# Fitting a nanobody to a Bacteroides PqqD protein

How can a binder satisfy a surface that mixes oily side chains with charges of both signs? That is the problem on Coenzyme PQQ synthesis D from Bacteroides, where leucines and aromatic rings share a site with aspartates, arginines and lysine. Burying nonpolar surface is favorable, but burying an unpartnered charge is costly.

Target sequence, possibly one domain of the protein: MFGKSNNKINILDVTPIRRSHISTYIMDDGRVRLGILRFKSKWVNKYFLPKKISPEIKVPLDVHGSEVWKLIDGNRTIRKIIIQLATHFENQVDYEERIVTYLYQLKKDQLIDFLSAR

Starting nanobody: QVQLQESGGGLVQAGGSLRLSCAASGRTLGDYRIGWFRQAPGKEREFVATVRWSDGSTVYADFVKGRFTLSRDNAKNMVYLQMNSLKPEDTAVYYCGAGKLWYYSPRPSRYDYWGQGTQVTVSS

Numbering is sequential along each chain, not by antibody convention. All structures and outcomes here are computed by structure prediction, not measured.

The nanobody binds in the model mainly through CDR3. Each round changes the parent, the best design so far, which is replaced only when the modelled interface improves.

## Round 1

What does R107Y do in CDR3?

Result: The modelled interface is essentially unchanged, so the parent stays. Binder Arg107 forms a salt bridge with target Asp109 and a hydrogen bond to the target's Lys108 backbone. Tyrosine merely rests against Asp109, suggesting that the charge is dispensable.

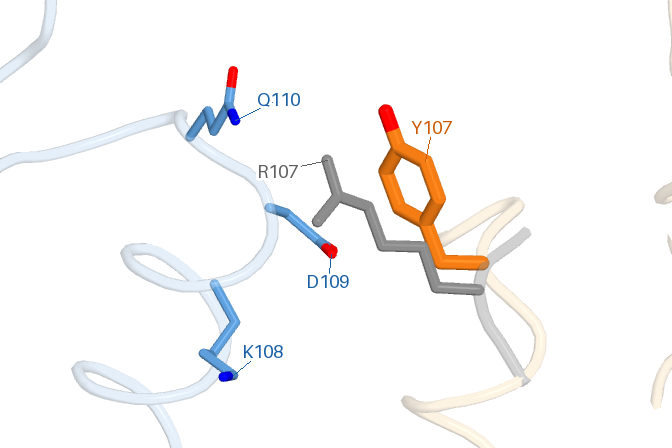
R107Y near target Lys108 and Asp109, with the old side chain gray, the new one orange and target residues blue. These views use one predicted model apiece and draw its polar contacts as dashes; the discussion ignores those that don't recur across predictions.

## Round 2

What follows from pairing R107K with R110H in CDR3?

Result: The modelled interface deteriorates sharply. Both binder arginines form salt bridges with target Asp109 in the parent. Lysine keeps one charge, but the variant has no reliable pose, and neither change can be blamed alone.

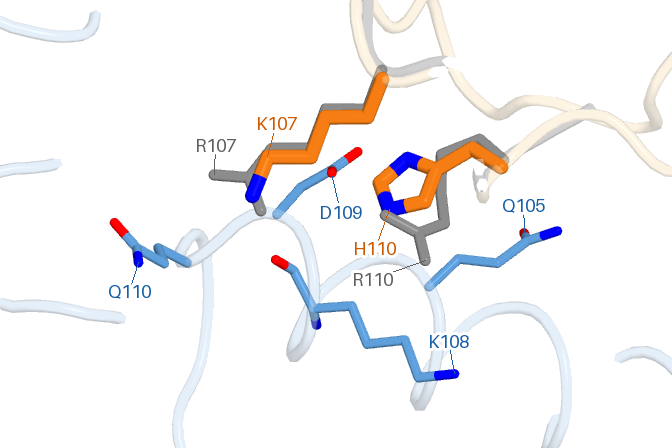
R107K and R110H overlaid on the parent's pose, near target Gln105, Lys108 and Asp109.

## Round 3

How do Y103R and S105T fare together in CDR3?

Result: They make the modelled interface deteriorate severely, leaving the pose uncertain. Binder Tyr103 lies among target Val59, Leu61, Tyr102, Leu106 and Leu111 and, like binder Ser105, hydrogen-bonds to target Asp109. Arginine plausibly suits this oily pocket poorly, though threonine may contribute.

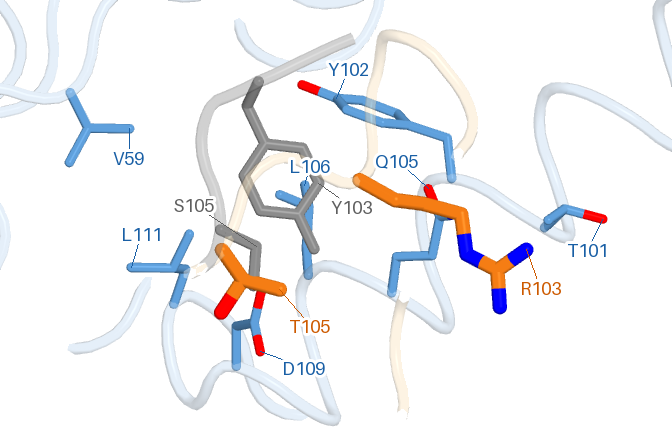
Y103R and S105T overlaid on the parent's pose, near target Tyr102, Leu106 and Asp109.

## Round 4

What about L101G with W102V, neighbors in CDR3?

Result: The modelled interface deteriorates, and no pose is dependable. The parent's Leu101 only grazes the target, while its Trp102 contacts target Asp62, His64, Gly65, Phe89, Arg98 and Tyr102. Valine probably cannot cover that surface, but the effects are not separated.

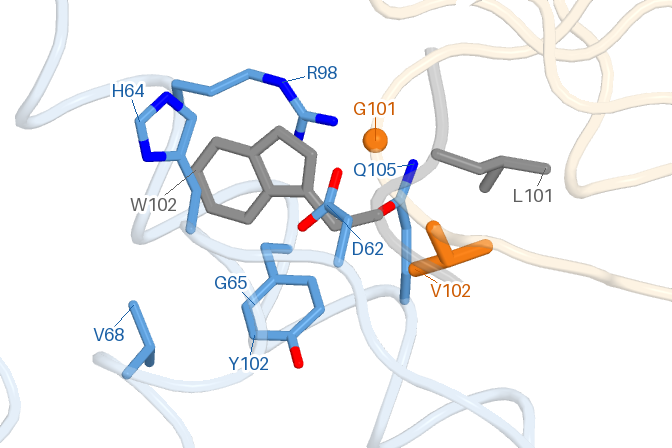
L101G and W102V overlaid on the parent's pose, near target His64, Arg98 and Tyr102.

## Round 5

How does CDR3 respond to K100D plus Y103S?

Result: There is a large deterioration in the modelled interface, with no trustworthy pose. Binder Lys100 sits near target Arg98, so aspartate could relieve repulsion. Any benefit may be outweighed by serine vacating the pocket that binder Tyr103 fills.

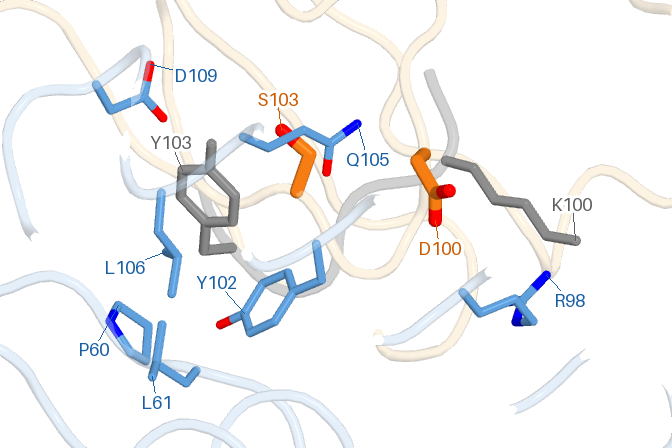
K100D and Y103S near target Leu61, Arg98 and Leu106.

## Round 6

What does Y103R do alone?

Result: The modelled interface deteriorates steeply, again without a settled pose. This change suffices for a loss like that in round 3, probably because it trades a ring for a charge among the target's leucines.

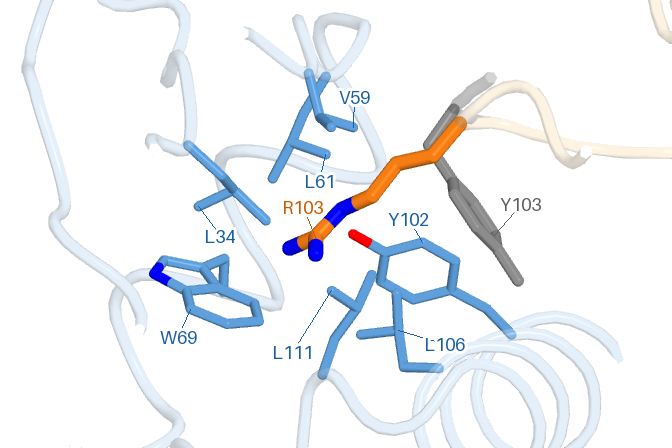
Y103R overlaid on the parent's pose, near target Val59, Leu61 and Leu106.

## Round 7

What happens with R107I and R110Y?

Result: Together they cause the modelled interface to deteriorate greatly. Neither new side chain can form the parent's salt bridges to target Asp109, but without a credible pose the cause remains open.

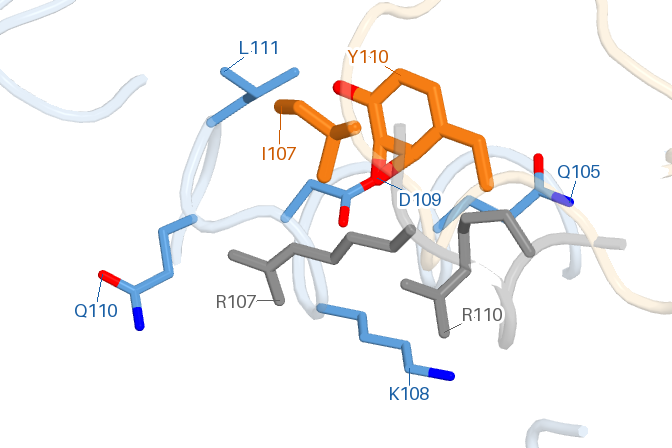
R107I and R110Y near target Gln105, Lys108 and Asp109.

## Round 8

What is the effect of R110L alone?

Result: The modelled interface improves, and this design becomes the parent. Binder Arg110 pairs with target Asp109 but also lies close to the positive target Lys108. Leucine gives up the salt bridge and keeps contact with target Gln105 and Lys108, which binder Arg107 now also leans on. Relief of repulsion may help, although the uncharged replacements in rounds 2 and 7 bring no gain when position 107 also changes.

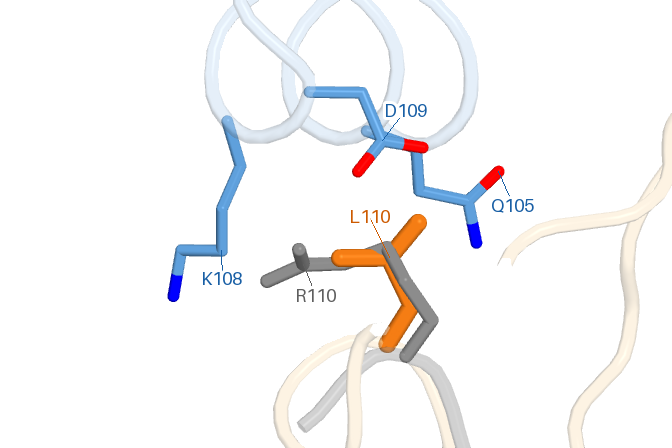
R110L near target Gln105, Lys108 and Asp109.

## Round 9

Where does Y103D lead?

Result: The modelled interface deteriorates drastically and the pose becomes unreliable. Aspartate would put a negative charge in the oily pocket, close to target Asp109. Like arginine and serine, it lacks the ring that seems to anchor binder Tyr103.

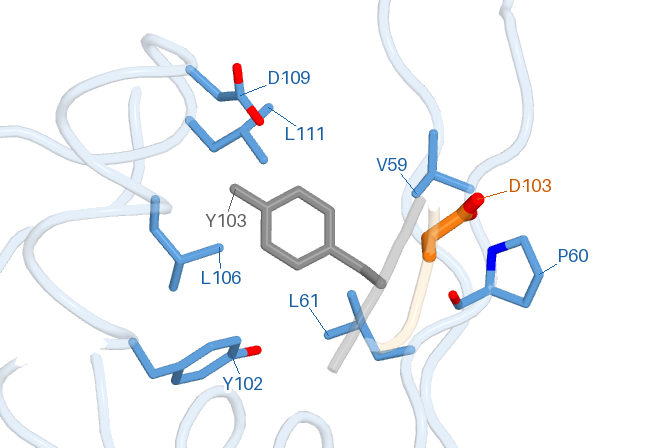
Y103D overlaid on the parent's pose, near target Leu61, Leu106 and Asp109.

## Round 10

How does L101G fare by itself?

Result: The modelled interface deteriorates heavily, with no convincing pose. Binder Leu101 contacts only target Gln105, which hardly explains so large a loss. Flexible glycine may loosen the loop that presents binder Trp102 and Tyr103.

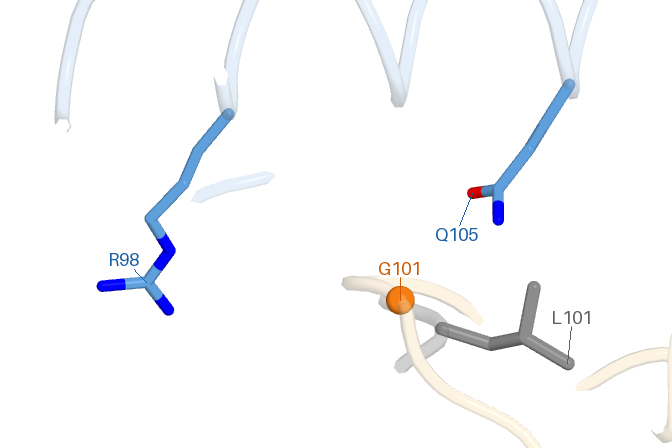
L101G near target Arg98 and Gln105.

## Round 11

What comes of K100Q combined with L110N?

Result: The modelled interface improves, and both changes are carried forward. Binder Gln100 still lies against target Arg98, without lysine's like charge, though its backbone hydrogen bond to that residue is lost. Binder Asn110 adds hydrogen bonds that leucine's side chain cannot make, to target Asp109 and the target's Gln105 backbone. Either change could be responsible.

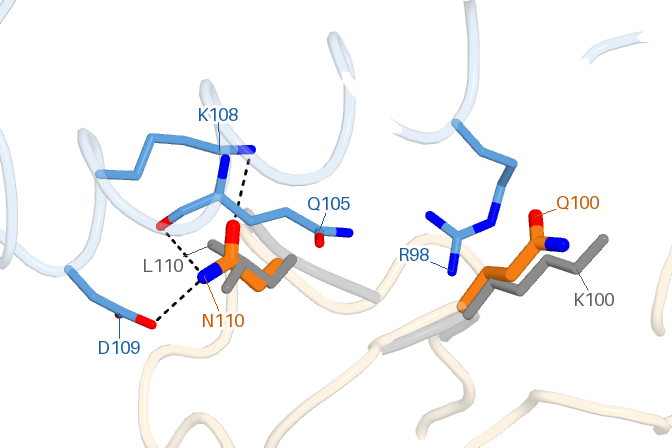
K100Q and L110N near target Arg98, Gln105 and Asp109.

## Round 12

What does G99L do in CDR3?

Result: A severe deterioration of the modelled interface follows, and the pose is undetermined. Binder Gly99 has no persistent target contact, so contacts offer no explanation. Leucine may crowd the loop or restrict its backbone.

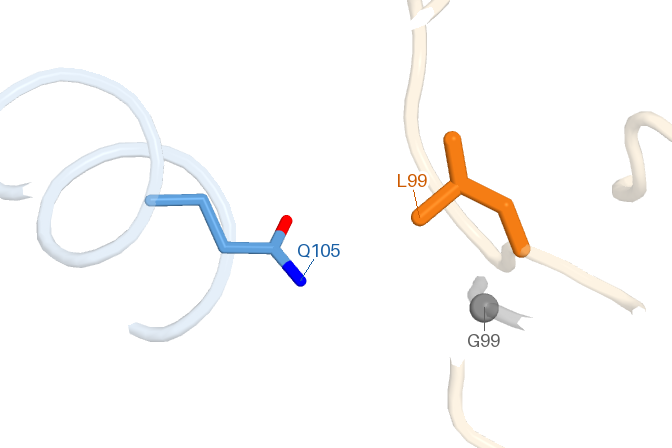
G99L near target Gln105.

## Round 13

How does R33H in CDR1 combine with L101N?

Result: The modelled interface deteriorates sharply. Binder Arg33 forms a salt bridge with target Asp62, which histidine only brushes. Binder Asn101 loses most of leucine's contact with target Gln105, and binder Gln100 loses its backbone hydrogen bond there. Both changes may contribute.

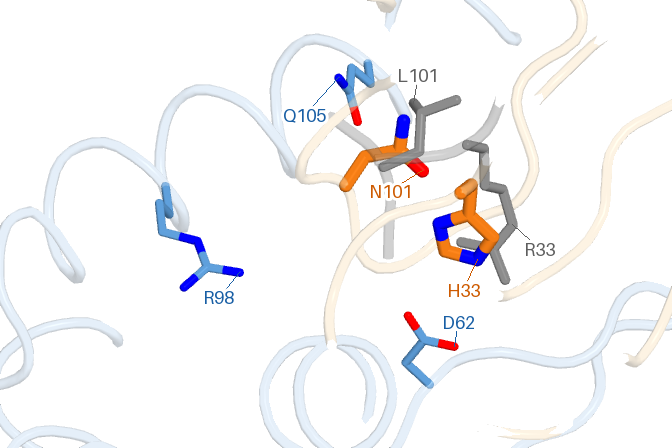
R33H and L101N near target Asp62 and Gln105.

## Round 14

What does L101G do in the current parent?

Result: Here too the modelled interface deteriorates greatly. Glycine loses contact with target Gln105, and binder Arg33 loses its salt bridge to target Asp62, while binder Tyr104 gains contacts with target Pro60. These scattered shifts suggest that leucine helps position the loop.

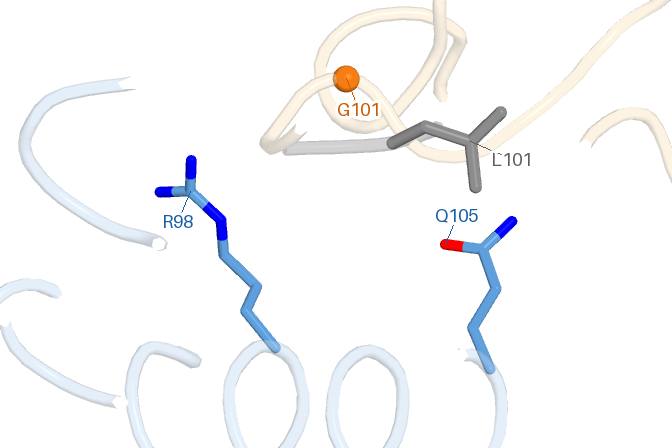
L101G beside target Arg98 and Gln105.

## Round 15

What follows from the charge reversal R33E?

Result: The modelled interface deteriorates steeply. Glutamate makes no lasting contact, and the salt bridges to target Asp62 from both binder Arg33 and Arg52, in CDR2, disappear. Together with round 13, this suggests that position 33 needs a positive charge.

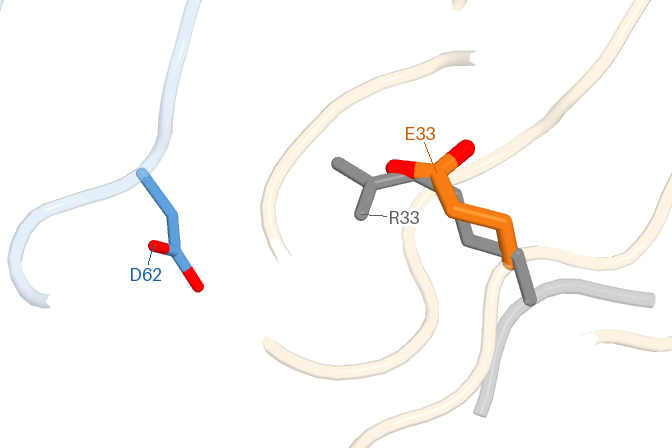
R33E near target Asp62.

## Round 16

How does R107N fare?

Result: It improves the modelled interface and is kept. Asparagine preserves the hydrogen bond to the target's Lys108 backbone and replaces the salt bridge to target Asp109 with a hydrogen bond. Binder Tyr103 also regains contact with target Leu111. Tyrosine shed both the charge and the hydrogen bonding in round 1, so the gain may come from shedding only the charge.

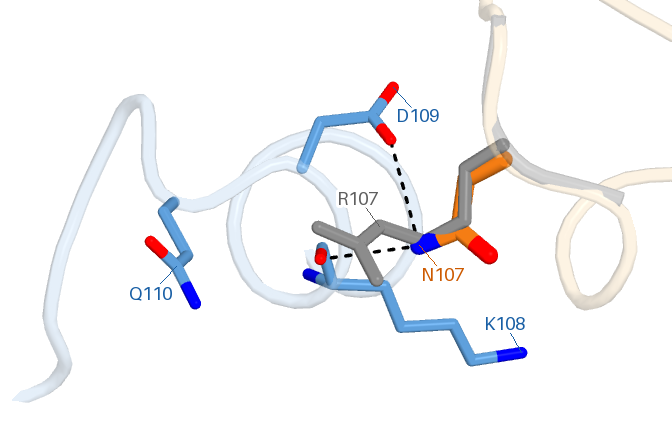
R107N near target Lys108 and Asp109.

## Round 17

What does D31W do in CDR1?

Result: The modelled interface deteriorates. Binder Asp31 forms a salt bridge with target Arg98, whereas tryptophan finds no stable contact. Losing that charge pair is the likely cost.

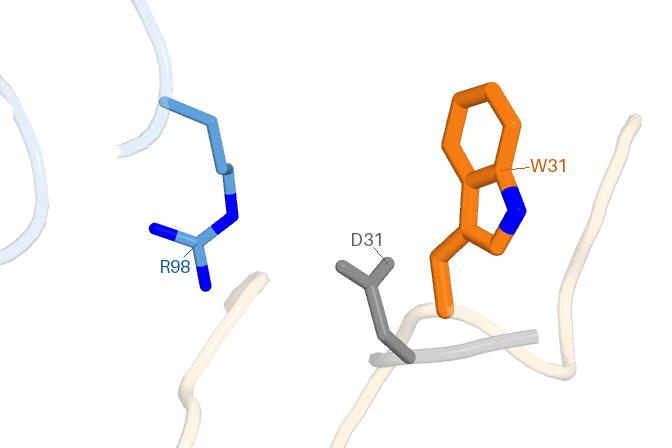
D31W near target Arg98.

## What this target wants

The best design comes from round 16 and carries K100Q, R107N and R110N. Its modelled interface is far better than the starting one and is predicted with confidence.

Final sequence: QVQLQESGGGLVQAGGSLRLSCAASGRTLGDYRIGWFRQAPGKEREFVATVRWSDGSTVYADFVKGRFTLSRDNAKNMVYLQMNSLKPEDTAVYYCGAGQLWYYSPNPSNYDYWGQGTQVTVSS

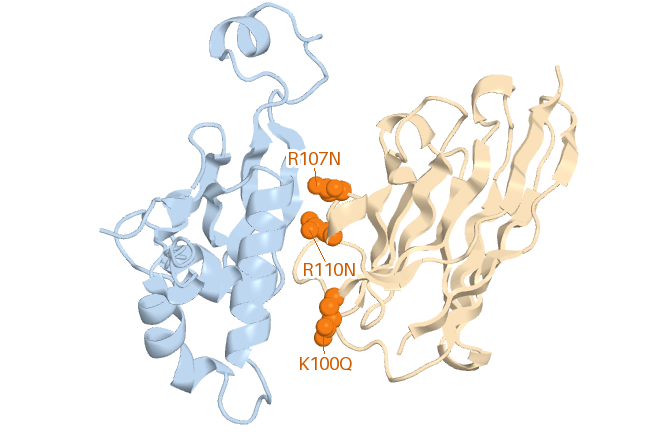
The final complex, with the target pale blue, the binder pale orange and side chains that differ from the start as orange spheres.

The predictions favor an aromatic core in CDR3. Binder Tyr103 fills the pocket lined by target Val59, Leu61, Leu106 and Leu111 while hydrogen-bonding to target Asp109. Binder Trp102 covers target His64, Phe89 and Tyr102, although it is never changed alone. Binder Gly99 and Leu101 appear to support this loop.

Around the core, the predictions favor specific charge pairs: binder Arg33 and Arg52 with target Asp62, and binder Asp31 with target Arg98. Neutral amides suit binder positions 107 and 110, where they bond to target Asp109 without bringing a positive charge near target Lys108. Glutamine fits binder position 100, though its own contribution is unresolved.

The changes to avoid, by these predictions, are small or charged residues at binder position 103, bulk at 99, glycine at 101 and loss of the CDR1 salt bridges.